Nanobody designs against a DUF1858 domain-containing protein

The target is a DUF1858 domain-containing protein from Bacillota: MMKIIQLNNSLYDICQKHPEVISIMSELGFTHINKPGLLQTAGKVMTIEKGCKMRGIPFDMVAKTFEQHGFTLMED

The starting binder is a nanobody (VHH): QVQLVESGGGVVQAGGSLRLSCAASGSSFSLYPMAWYRQAPGNVRRLVAAISASGDSTNYEDSVRGRFTISRDNAENTVSLQMNSLKPEDTAIYYCNVLRTVGYSELSRSSWGQGTQVTVSS

A model of the two together, with the target as the first chain:
């Protein structure tokens, strides 16, 4: 089964469809993603790319990690 | 460059079936995951179904899961979409293309074909 993430979706929507994304983001250093209520607020306007920029994490490293977990990342 | 021609669209009543076909020309079709997209009037083009380069793995939009089946024939350079139990909300222009992924290739930037119109009447 191909797992597809559309990068223009909010982090909230991505995590709703693929709950394992929460663990992957935490592994990458996005430790606040586990804070209760944060996904339902900030996560609705955040994207993976914006999160990478804000945290200074290279997007290429994040994309490779998602691919290693069986995800295909799509741009529109 | 890969050139893509969609066919098989038409007008069908709700509950009916259609089979779309995408003929690819050019080299290396079997190296790329492929997808069907659709664009309803007034909306953006959205992914409907995707298939891996080998054909072993698929993905479907939730609204079509269980009704549509994507397949490919790498020997014939074709991708197909079997559409069953069609609904009026499936009405759209359907396009095939290489699956557009992060770090895009030259082929993910290939021009879209003209598409094939599917119209489902109630």
């Amino acid at each position: 089964m191909m797992k597809i993430i559309q990068l223009n979706n909010s982090l909230y929507d991505i995590c709703q469809k693929h709950p394992e994304v929460i663990s992957i983001m935490s592994e990458l250093g996005f430790t606040h993603i586990n804070k209760p209520g944060l996904l339902q607020t900030a996560g609705k306007v955040m994207t993976i790319e914006k999160g990478c920029k804000m945290r200074g994490i290279p997007f290429d490293m994040v994309a490779k990690t998602f691919e290693q977990h069986g995800f295909t990342l799509m741009e529109d | 460059q890969v050139q893509l021609v969609e066919s098989g669209g038409g007008v069908v009543q709700a509950g009916g079936s259609l089979r779309l076909s995408c003929a690819a020309s050019g080299s290396s079709f079997s190296l790329y995951p492929m997808a069907w997209y659709r664009q309803a009037p007034g909306n953006v083009r959205r992914l409907v179904a995707a298939i891996s380069a080998s054909g072993d793995s698929t993905n479907y939009e939730d609204s079509v899961r269980g009704r549509f089946t994507i397949s490919r024939d790498n020997a014939e350079n074709t991708v197909s979409l079997q559409m069953n139990s069609l609904k009026p909300e499936d009405t759209a222009i359907y396009y095939c293309n290489v699956l557009r992924t992060v770090g895009y290739s030259e082929l993910s930037r290939s021009s879209w074909g003209q598409g094939t119109q599917v119209t489902v009447s109630s």

The site on the target takes in strand residues Ile4, Gln6, Thr72, Leu73 and Met74, loop residues Met1, Met2, Leu7, Glu75 and Asp76, and helix residues Lys17, Phe59, Ala63 and Glu67. All the structures and binding changes here are computed, and none has been measured. Numbering runs sequentially along each chain, not by an antibody scheme, and residues are the nanobody's unless assigned to the target. Each design is made from the current lead and compared with it, beginning with the starting nanobody, which has no reliable predicted position on the target.

1. The first design has arginine in place of Ser105, a CDR3 residue with no contacts we can assign. Predicted binding is about the same. The nanobody still cannot be placed with confidence, so the starting sequence remains the lead.

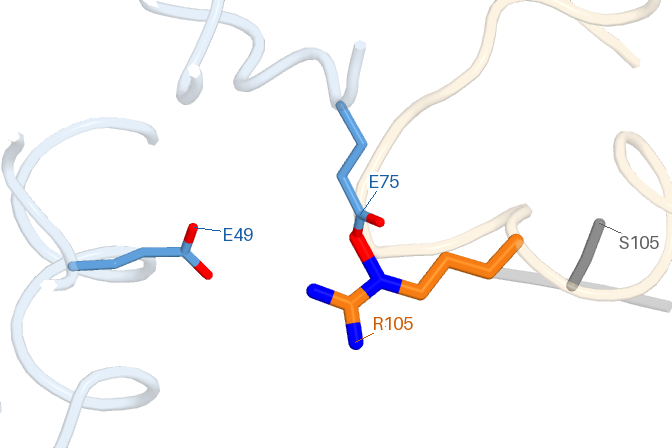
Arginine (orange) in place of Ser105 (gray), with target Glu49 and Glu75 (blue) and the old binder overlaid on the new pose. In every panel, a dashed line is a polar contact in that particular model; the text counts only contacts that most of the models share.

2. Next comes isoleucine in place of Pro33 in CDR1, again with no known contacts to go on. This design is predicted to bind far more tightly and becomes the current lead. The nanobody now adopts a defined pose, with Ile33 against target Met2. Isoleucine probably gives the methionine a better hydrophobic partner, though releasing proline's backbone constraint could also matter.

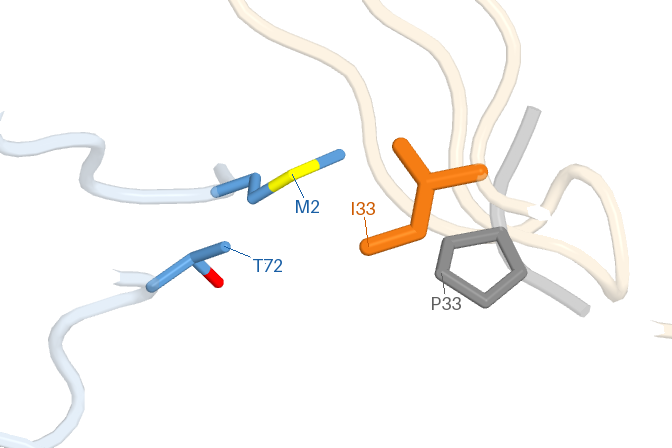
Isoleucine in place of Pro33, with target Met2 and Thr72.

3. Here we have leucine in place of Tyr32 in CDR1 and lysine in place of Arg100 in CDR3. Tyr32 has no consistent target contact, while Arg100 makes a main-chain hydrogen bond with target Glu75. The prediction hardly moves, and neither mutation is kept. Leu32 also stays clear of the target, and Lys100 preserves the bond, presumably because it involves only backbone atoms.

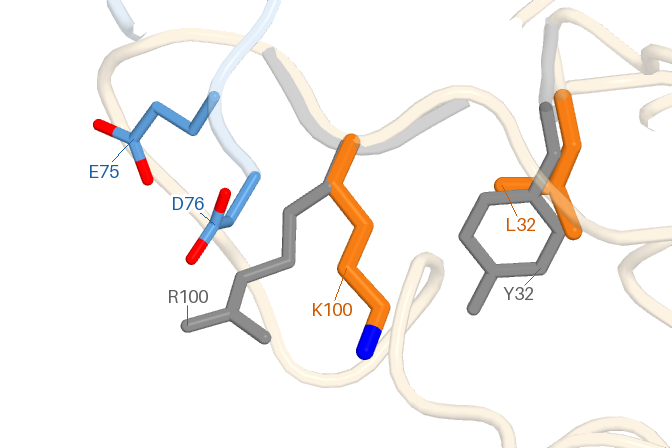
Lysine in place of Arg100 and leucine in place of Tyr32, with target Glu75 and Asp76.

4. This design puts proline in place of Ile33, which rests against target Met2, and leucine in place of Gly103, a CDR3 residue without a regular partner. It is predicted to bind far more weakly and is dropped. The defined pose disappears. Restoring proline could account for that, given design 2, so we learn little about Leu103.

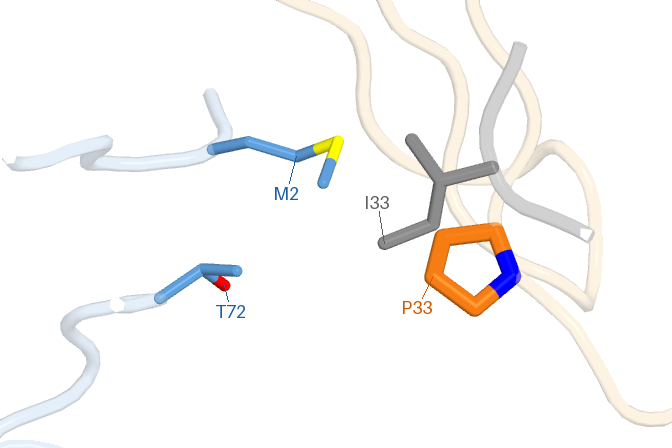
Proline in place of Ile33, with target Met2 and Thr72.

5. Phenylalanine in place of Ser57 in CDR2 is paired with asparagine in place of Val102 in CDR3. Ser57 hydrogen-bonds to the backbone of target Met2. Val102 lies against target Phe59, Leu73 and Glu75, and shares a main-chain hydrogen bond with that leucine. Predicted binding is much weaker, so the lead stands. No reliable complex emerges. A polar amide probably suits valine's largely hydrophobic niche poorly, but the loss of serine's hydroxyl may contribute too.

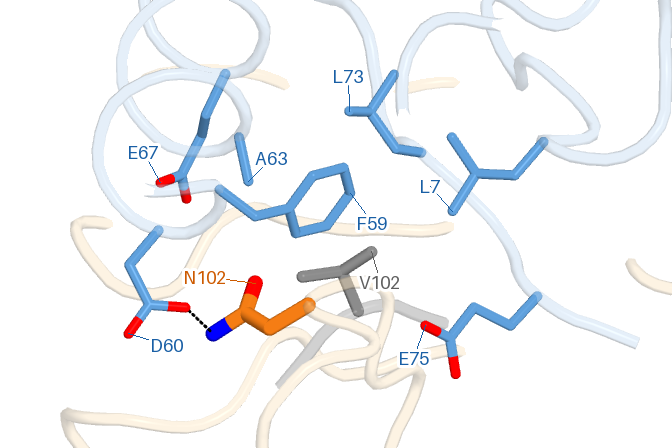
Asparagine in place of Val102, with target residues including Phe59, Leu73 and Glu75.

6. Two neighbors of target Met2 change together, with threonine in place of Ile33 and histidine in place of Ser57. The result is predicted to bind far more weakly and is set aside. Its placement is uncertain. Threonine offers less hydrophobic surface and histidine may not fit where serine does, so either could be responsible.

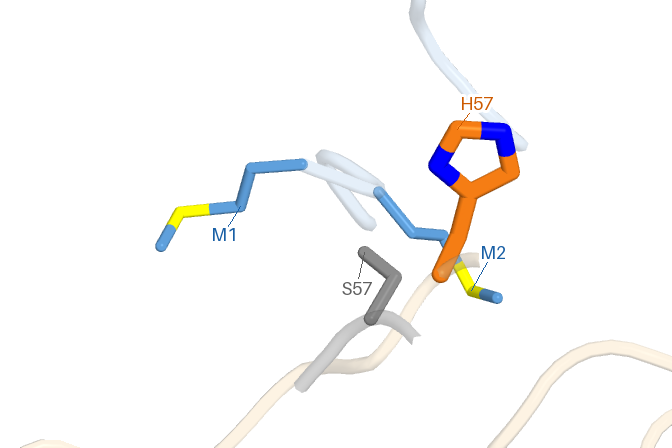
Histidine in place of Ser57, with target Met1 and Met2.

7. Tryptophan in place of Ala50 in CDR2 accompanies lysine in place of Arg100. Ala50 grazes target Met2 and Ile4, and Arg100 has its backbone bond to target Glu75. Binding is predicted to weaken sharply, leaving the lead unchanged. The model no longer settles on a pose. Since design 3 tolerates Lys100, the likely cause is an indole too large for alanine's space.

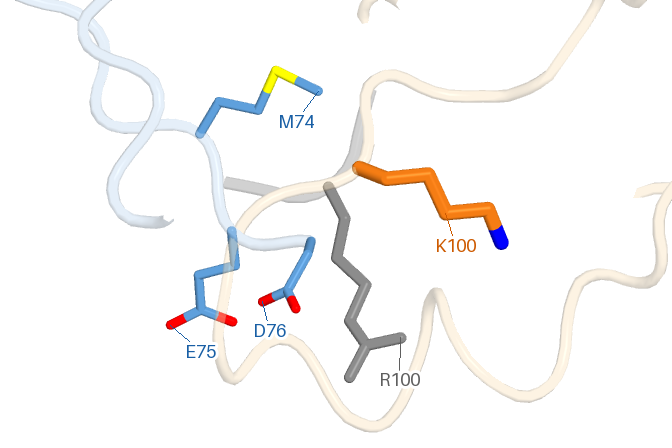
Lysine in place of Arg100, overlaid on the earlier pose, with target Met74, Glu75 and Asp76.

8. CDR2 receives tyrosine in place of both Ser52 and Asn59. Ser52 just brushes target Met2, whereas Asn59 hydrogen-bonds to that residue's backbone and lies against both it and target Ile4. The design is predicted to bind much more weakly and goes no further. It has no dependable pose, perhaps because the rings crowd the target's N-terminus or because the asparagine's bond is lost.

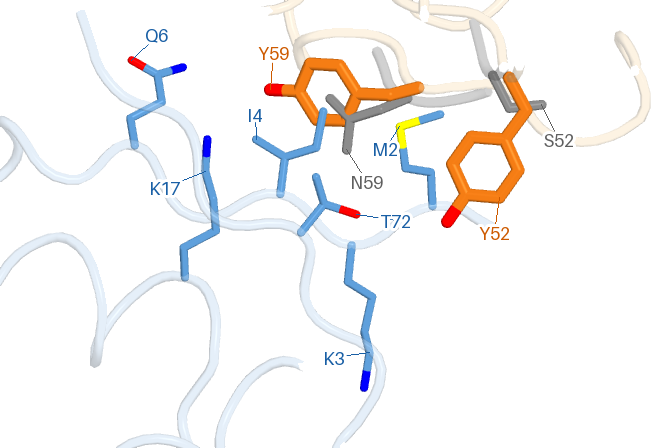
Tyrosine in place of Asn59 and Ser52, with target residues including Met2 and Ile4.

9. Also in CDR2, we have phenylalanine in place of Ile51, which lightly contacts target Met2, and isoleucine in place of Ser57, which bonds to that methionine's backbone. Predicted binding falls steeply, and both mutations are discarded. The nanobody cannot be reliably placed. Added bulk may distort the loop, and isoleucine has no hydroxyl to offer, but these effects cannot be separated.

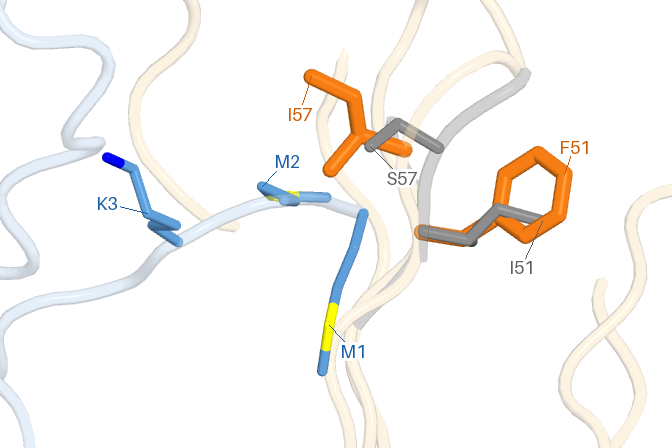
Isoleucine in place of Ser57 and phenylalanine in place of Ile51, overlaid on the earlier pose, with target Met1, Met2 and Lys3.

10. A single mutation puts alanine in place of Gly103, which has no persistent target contact. The design is predicted to bind about as tightly as the current lead and is not adopted. Ala103 just reaches target Glu67, so there seems to be room for a methyl group.

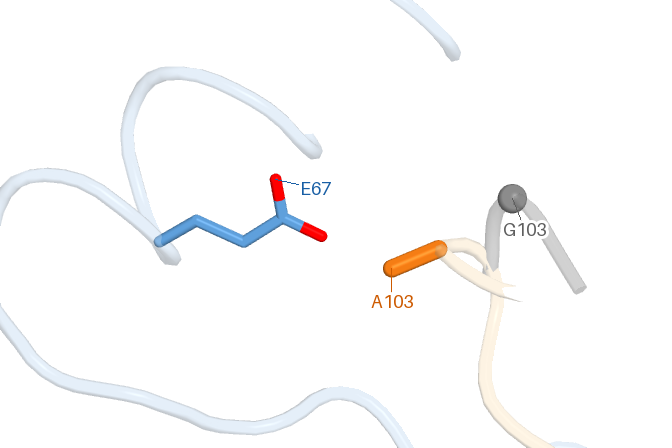
Alanine in place of Gly103, with target Glu67.

11. Leucine in place of Ile33 and asparagine in place of Ser57 alter a packing partner and a hydrogen-bond partner of target Met2. This pair is predicted to bind more weakly and is not kept. Leu33 still meets target Met2, while Asn57 lies against target Met1 and Met2 and bonds to both backbones. The contacts do not explain the loss, and neither mutation is tested alone.

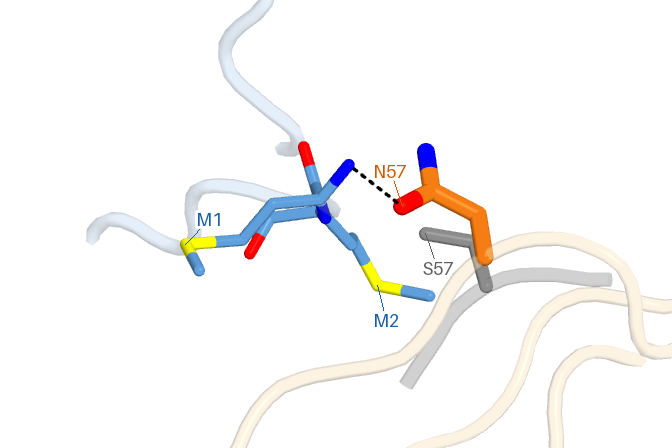
Asparagine in place of Ser57, with target Met1 and Met2.

12. Leucine in place of Tyr32, which has no regular partner on the target, now appears by itself. Predicted binding is essentially unchanged, and the lead keeps tyrosine. Leucine finds no partner either, suggesting that this side chain contributes little to the interface.

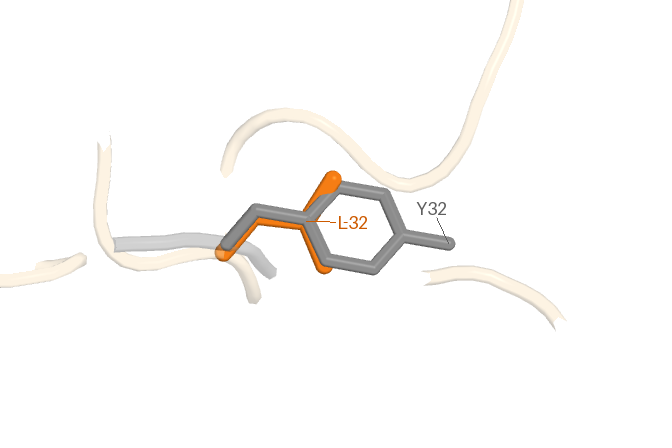
Leucine in place of Tyr32, with no target residue near enough to draw.

13. Lysine in place of Arg100, the backbone partner of target Glu75, is likewise tried alone. It makes no appreciable difference to predicted binding, so arginine stays. The hydrogen bond persists, as one would expect of a contact that uses neither side chain.

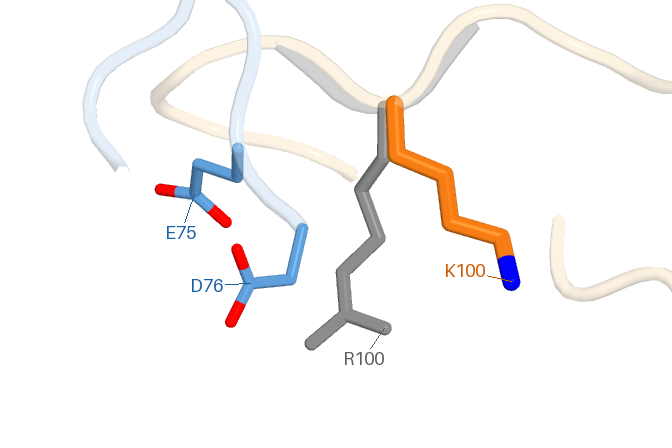
Lysine in place of Arg100, with target Glu75 and Asp76.

14. This design has glutamine in place of Tyr104 and arginine in place of Ser105, two CDR3 residues without consistent target contacts. It is predicted to bind more tightly and becomes the current lead. Gln104 remains unengaged, but Arg105 lies against target Glu75 and forms a salt bridge with it, and Thr101 now meets target Thr72. The charge pair is a plausible explanation, although Gln104 may share the credit. The same arginine makes no difference in design 1, perhaps because it needs an established pose.

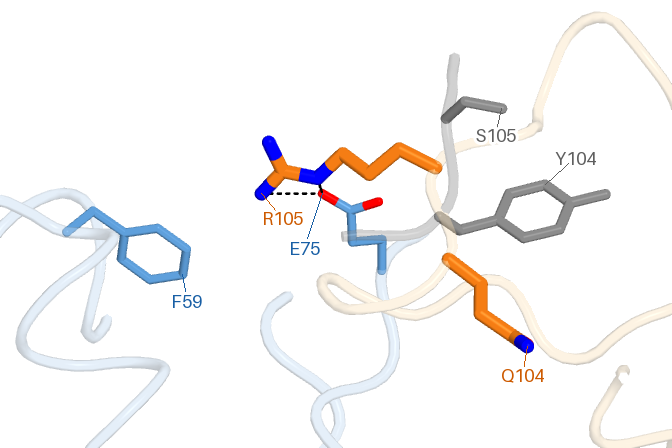
Arginine in place of Ser105 and glutamine in place of Tyr104, with target Phe59 and Glu75.

15. Valine in place of Ile51 trims a residue that only skims target Met2. The computed binding stays about level, and isoleucine is retained. Val51 keeps the light contact, while Leu47 gains packing with target Gln6 and Arg105 a salt bridge with target Asp60. Those additions bring no evident net benefit.

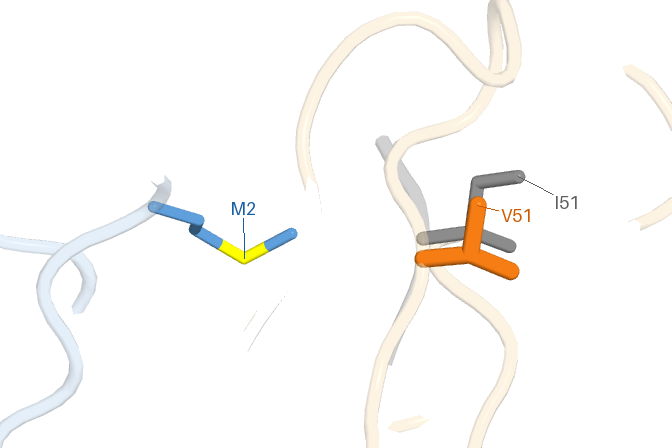
Valine in place of Ile51, with target Met2.

16. Serine in place of Thr58 comes with arginine in place of Asn59. Both original CDR2 residues hydrogen-bond to the backbone of target Met2, and Asn59 also rests on target Met2 and Ile4. The design is predicted to bind far more weakly and is rejected. Ser58 keeps its main-chain bond, but Arg59 lies against target Met1 and Ile4, giving up both interactions with target Met2. Framework Asp62 loses its salt bridge to target Lys17, although Arg65 escapes that lysine's like charge and Arg100 gains a salt bridge to target Glu75. The long arginine at 59 probably disturbs the fit, but a role for Ser58 cannot be excluded.

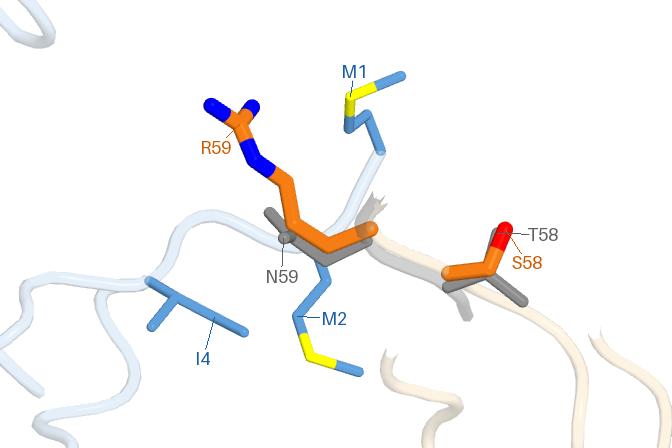
Arginine in place of Asn59 and serine in place of Thr58, with target Met1, Met2 and Ile4.

17. Now we have tyrosine in place of Ala50, which grazes target Met2 and Ile4, and phenylalanine in place of Val102, which sits among target Phe59, Leu73 and Glu75. Much weaker binding is predicted, and the lead holds. There is no trustworthy pose to inspect. Either ring may be too large, and the result resembles that with tryptophan at 50, so Phe102 cannot be judged separately.

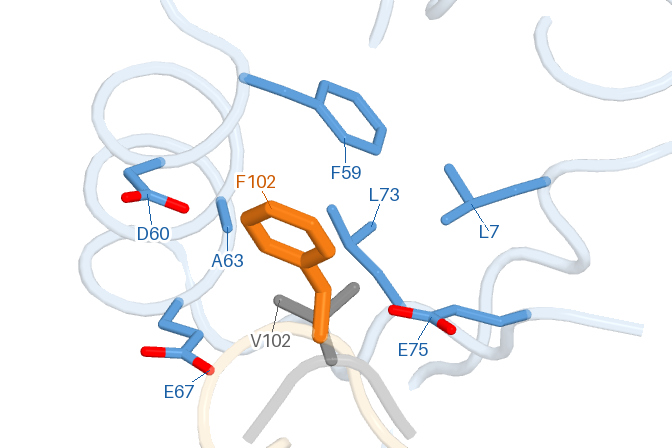
Phenylalanine in place of Val102, with target residues including Phe59, Leu73 and Glu75.

18. Lysine in place of Arg100 is combined with alanine in place of Gly103. In the current lead, Arg100 bonds to target Glu75 through the backbone and Gly103 brushes target Glu67. The combination is predicted to bind more tightly and takes over as the lead. Both contacts are unchanged, so they do not explain the gain. Alanine may steady the loop, but each mutation alone is neutral in the earlier lead, so the benefit may depend on their pairing or on Gln104 and Arg105.

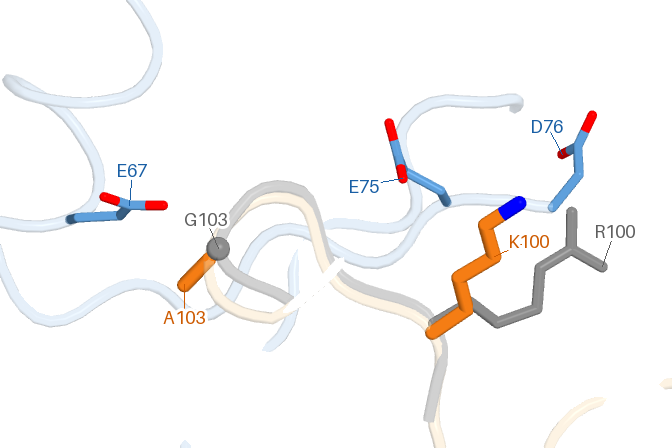
Lysine in place of Arg100 and alanine in place of Gly103, with target Glu67, Glu75 and Asp76.

19. Asparagine in place of Ser52 and leucine in place of Ala103 enlarge residues that lightly contact target Met2 and Glu67, respectively. This design is predicted to bind more weakly, and neither mutation is carried forward. Asn52 still only skims target Met2, while Leu103 presses against target Glu67. Covering a carboxylate with a hydrophobic group may cost it solvation, though Asn52 could also be at fault.

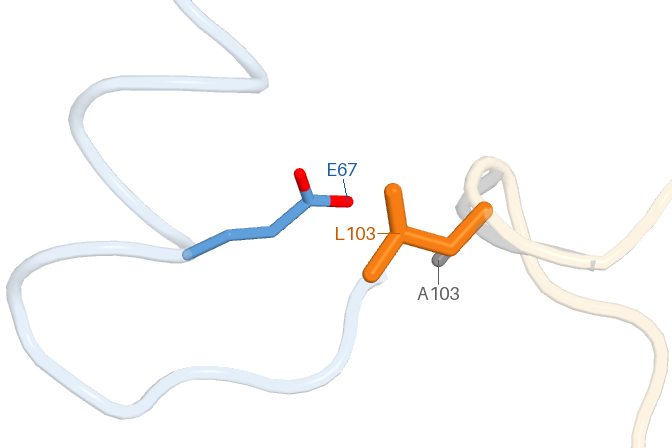
Leucine in place of Ala103, with target Glu67.

The best overall is design 18, which carries Ile33, Lys100, Ala103, Gln104 and Arg105. It has a confidently modelled interface and is predicted to bind far more tightly than the starting nanobody.

Its sequence is: QVQLVESGGGVVQAGGSLRLSCAASGSSFSLYIMAWYRQAPGNVRRLVAAISASGDSTNYEDSVRGRFTISRDNAENTVSLQMNSLKPEDTAIYYCNVLKTVAQRELSRSSWGQGTQVTVSS

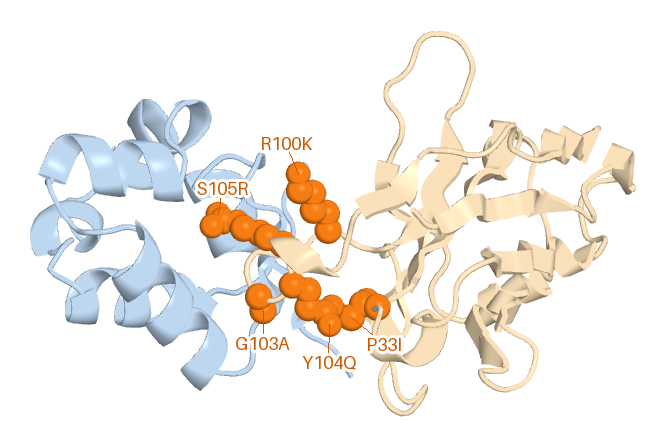
The final complex, with the target pale blue, the nanobody pale orange and side chains that differ from the start as orange spheres.

The predictions favor a binder that holds both ends of the target's chain. At the N-terminal end, target Met2 is best served by isoleucine at binder position 33, the only single mutation to give a large predicted gain. Ser57, Thr58 and Asn59 hydrogen-bond to that methionine's backbone, and Asn59 also covers target Ile4. Compact polar residues appear to suit this stretch, along with small ones at 50 and 52.

At the C-terminal end, the favored design pairs the main chain of positions 100 and 102 with target Glu75 and Leu73. Valine at 102 fits beside target Phe59, Thr101 meets target Thr72, and arginine at 105 complements the charge of target Glu75. Tyr37, Leu47 and Leu99 surround target Met74, and Asp62 pairs with target Lys17, although none of these four binder positions is varied. Lysine at 100 and alanine at 103 are favored together in a loop that also carries Gln104 and Arg105.

The predictions argue against proline at 33. More tentatively, because the evidence comes from paired mutations, they disfavor aromatic rings at 50, larger residues at 52, 57 and 59, asparagine or phenylalanine at 102, and leucine at 103. Extra contacts do not reliably improve predicted binding, and the favored designs are those that preserve the close fit and backbone hydrogen bonds around target Met2 and Leu73 to Glu75.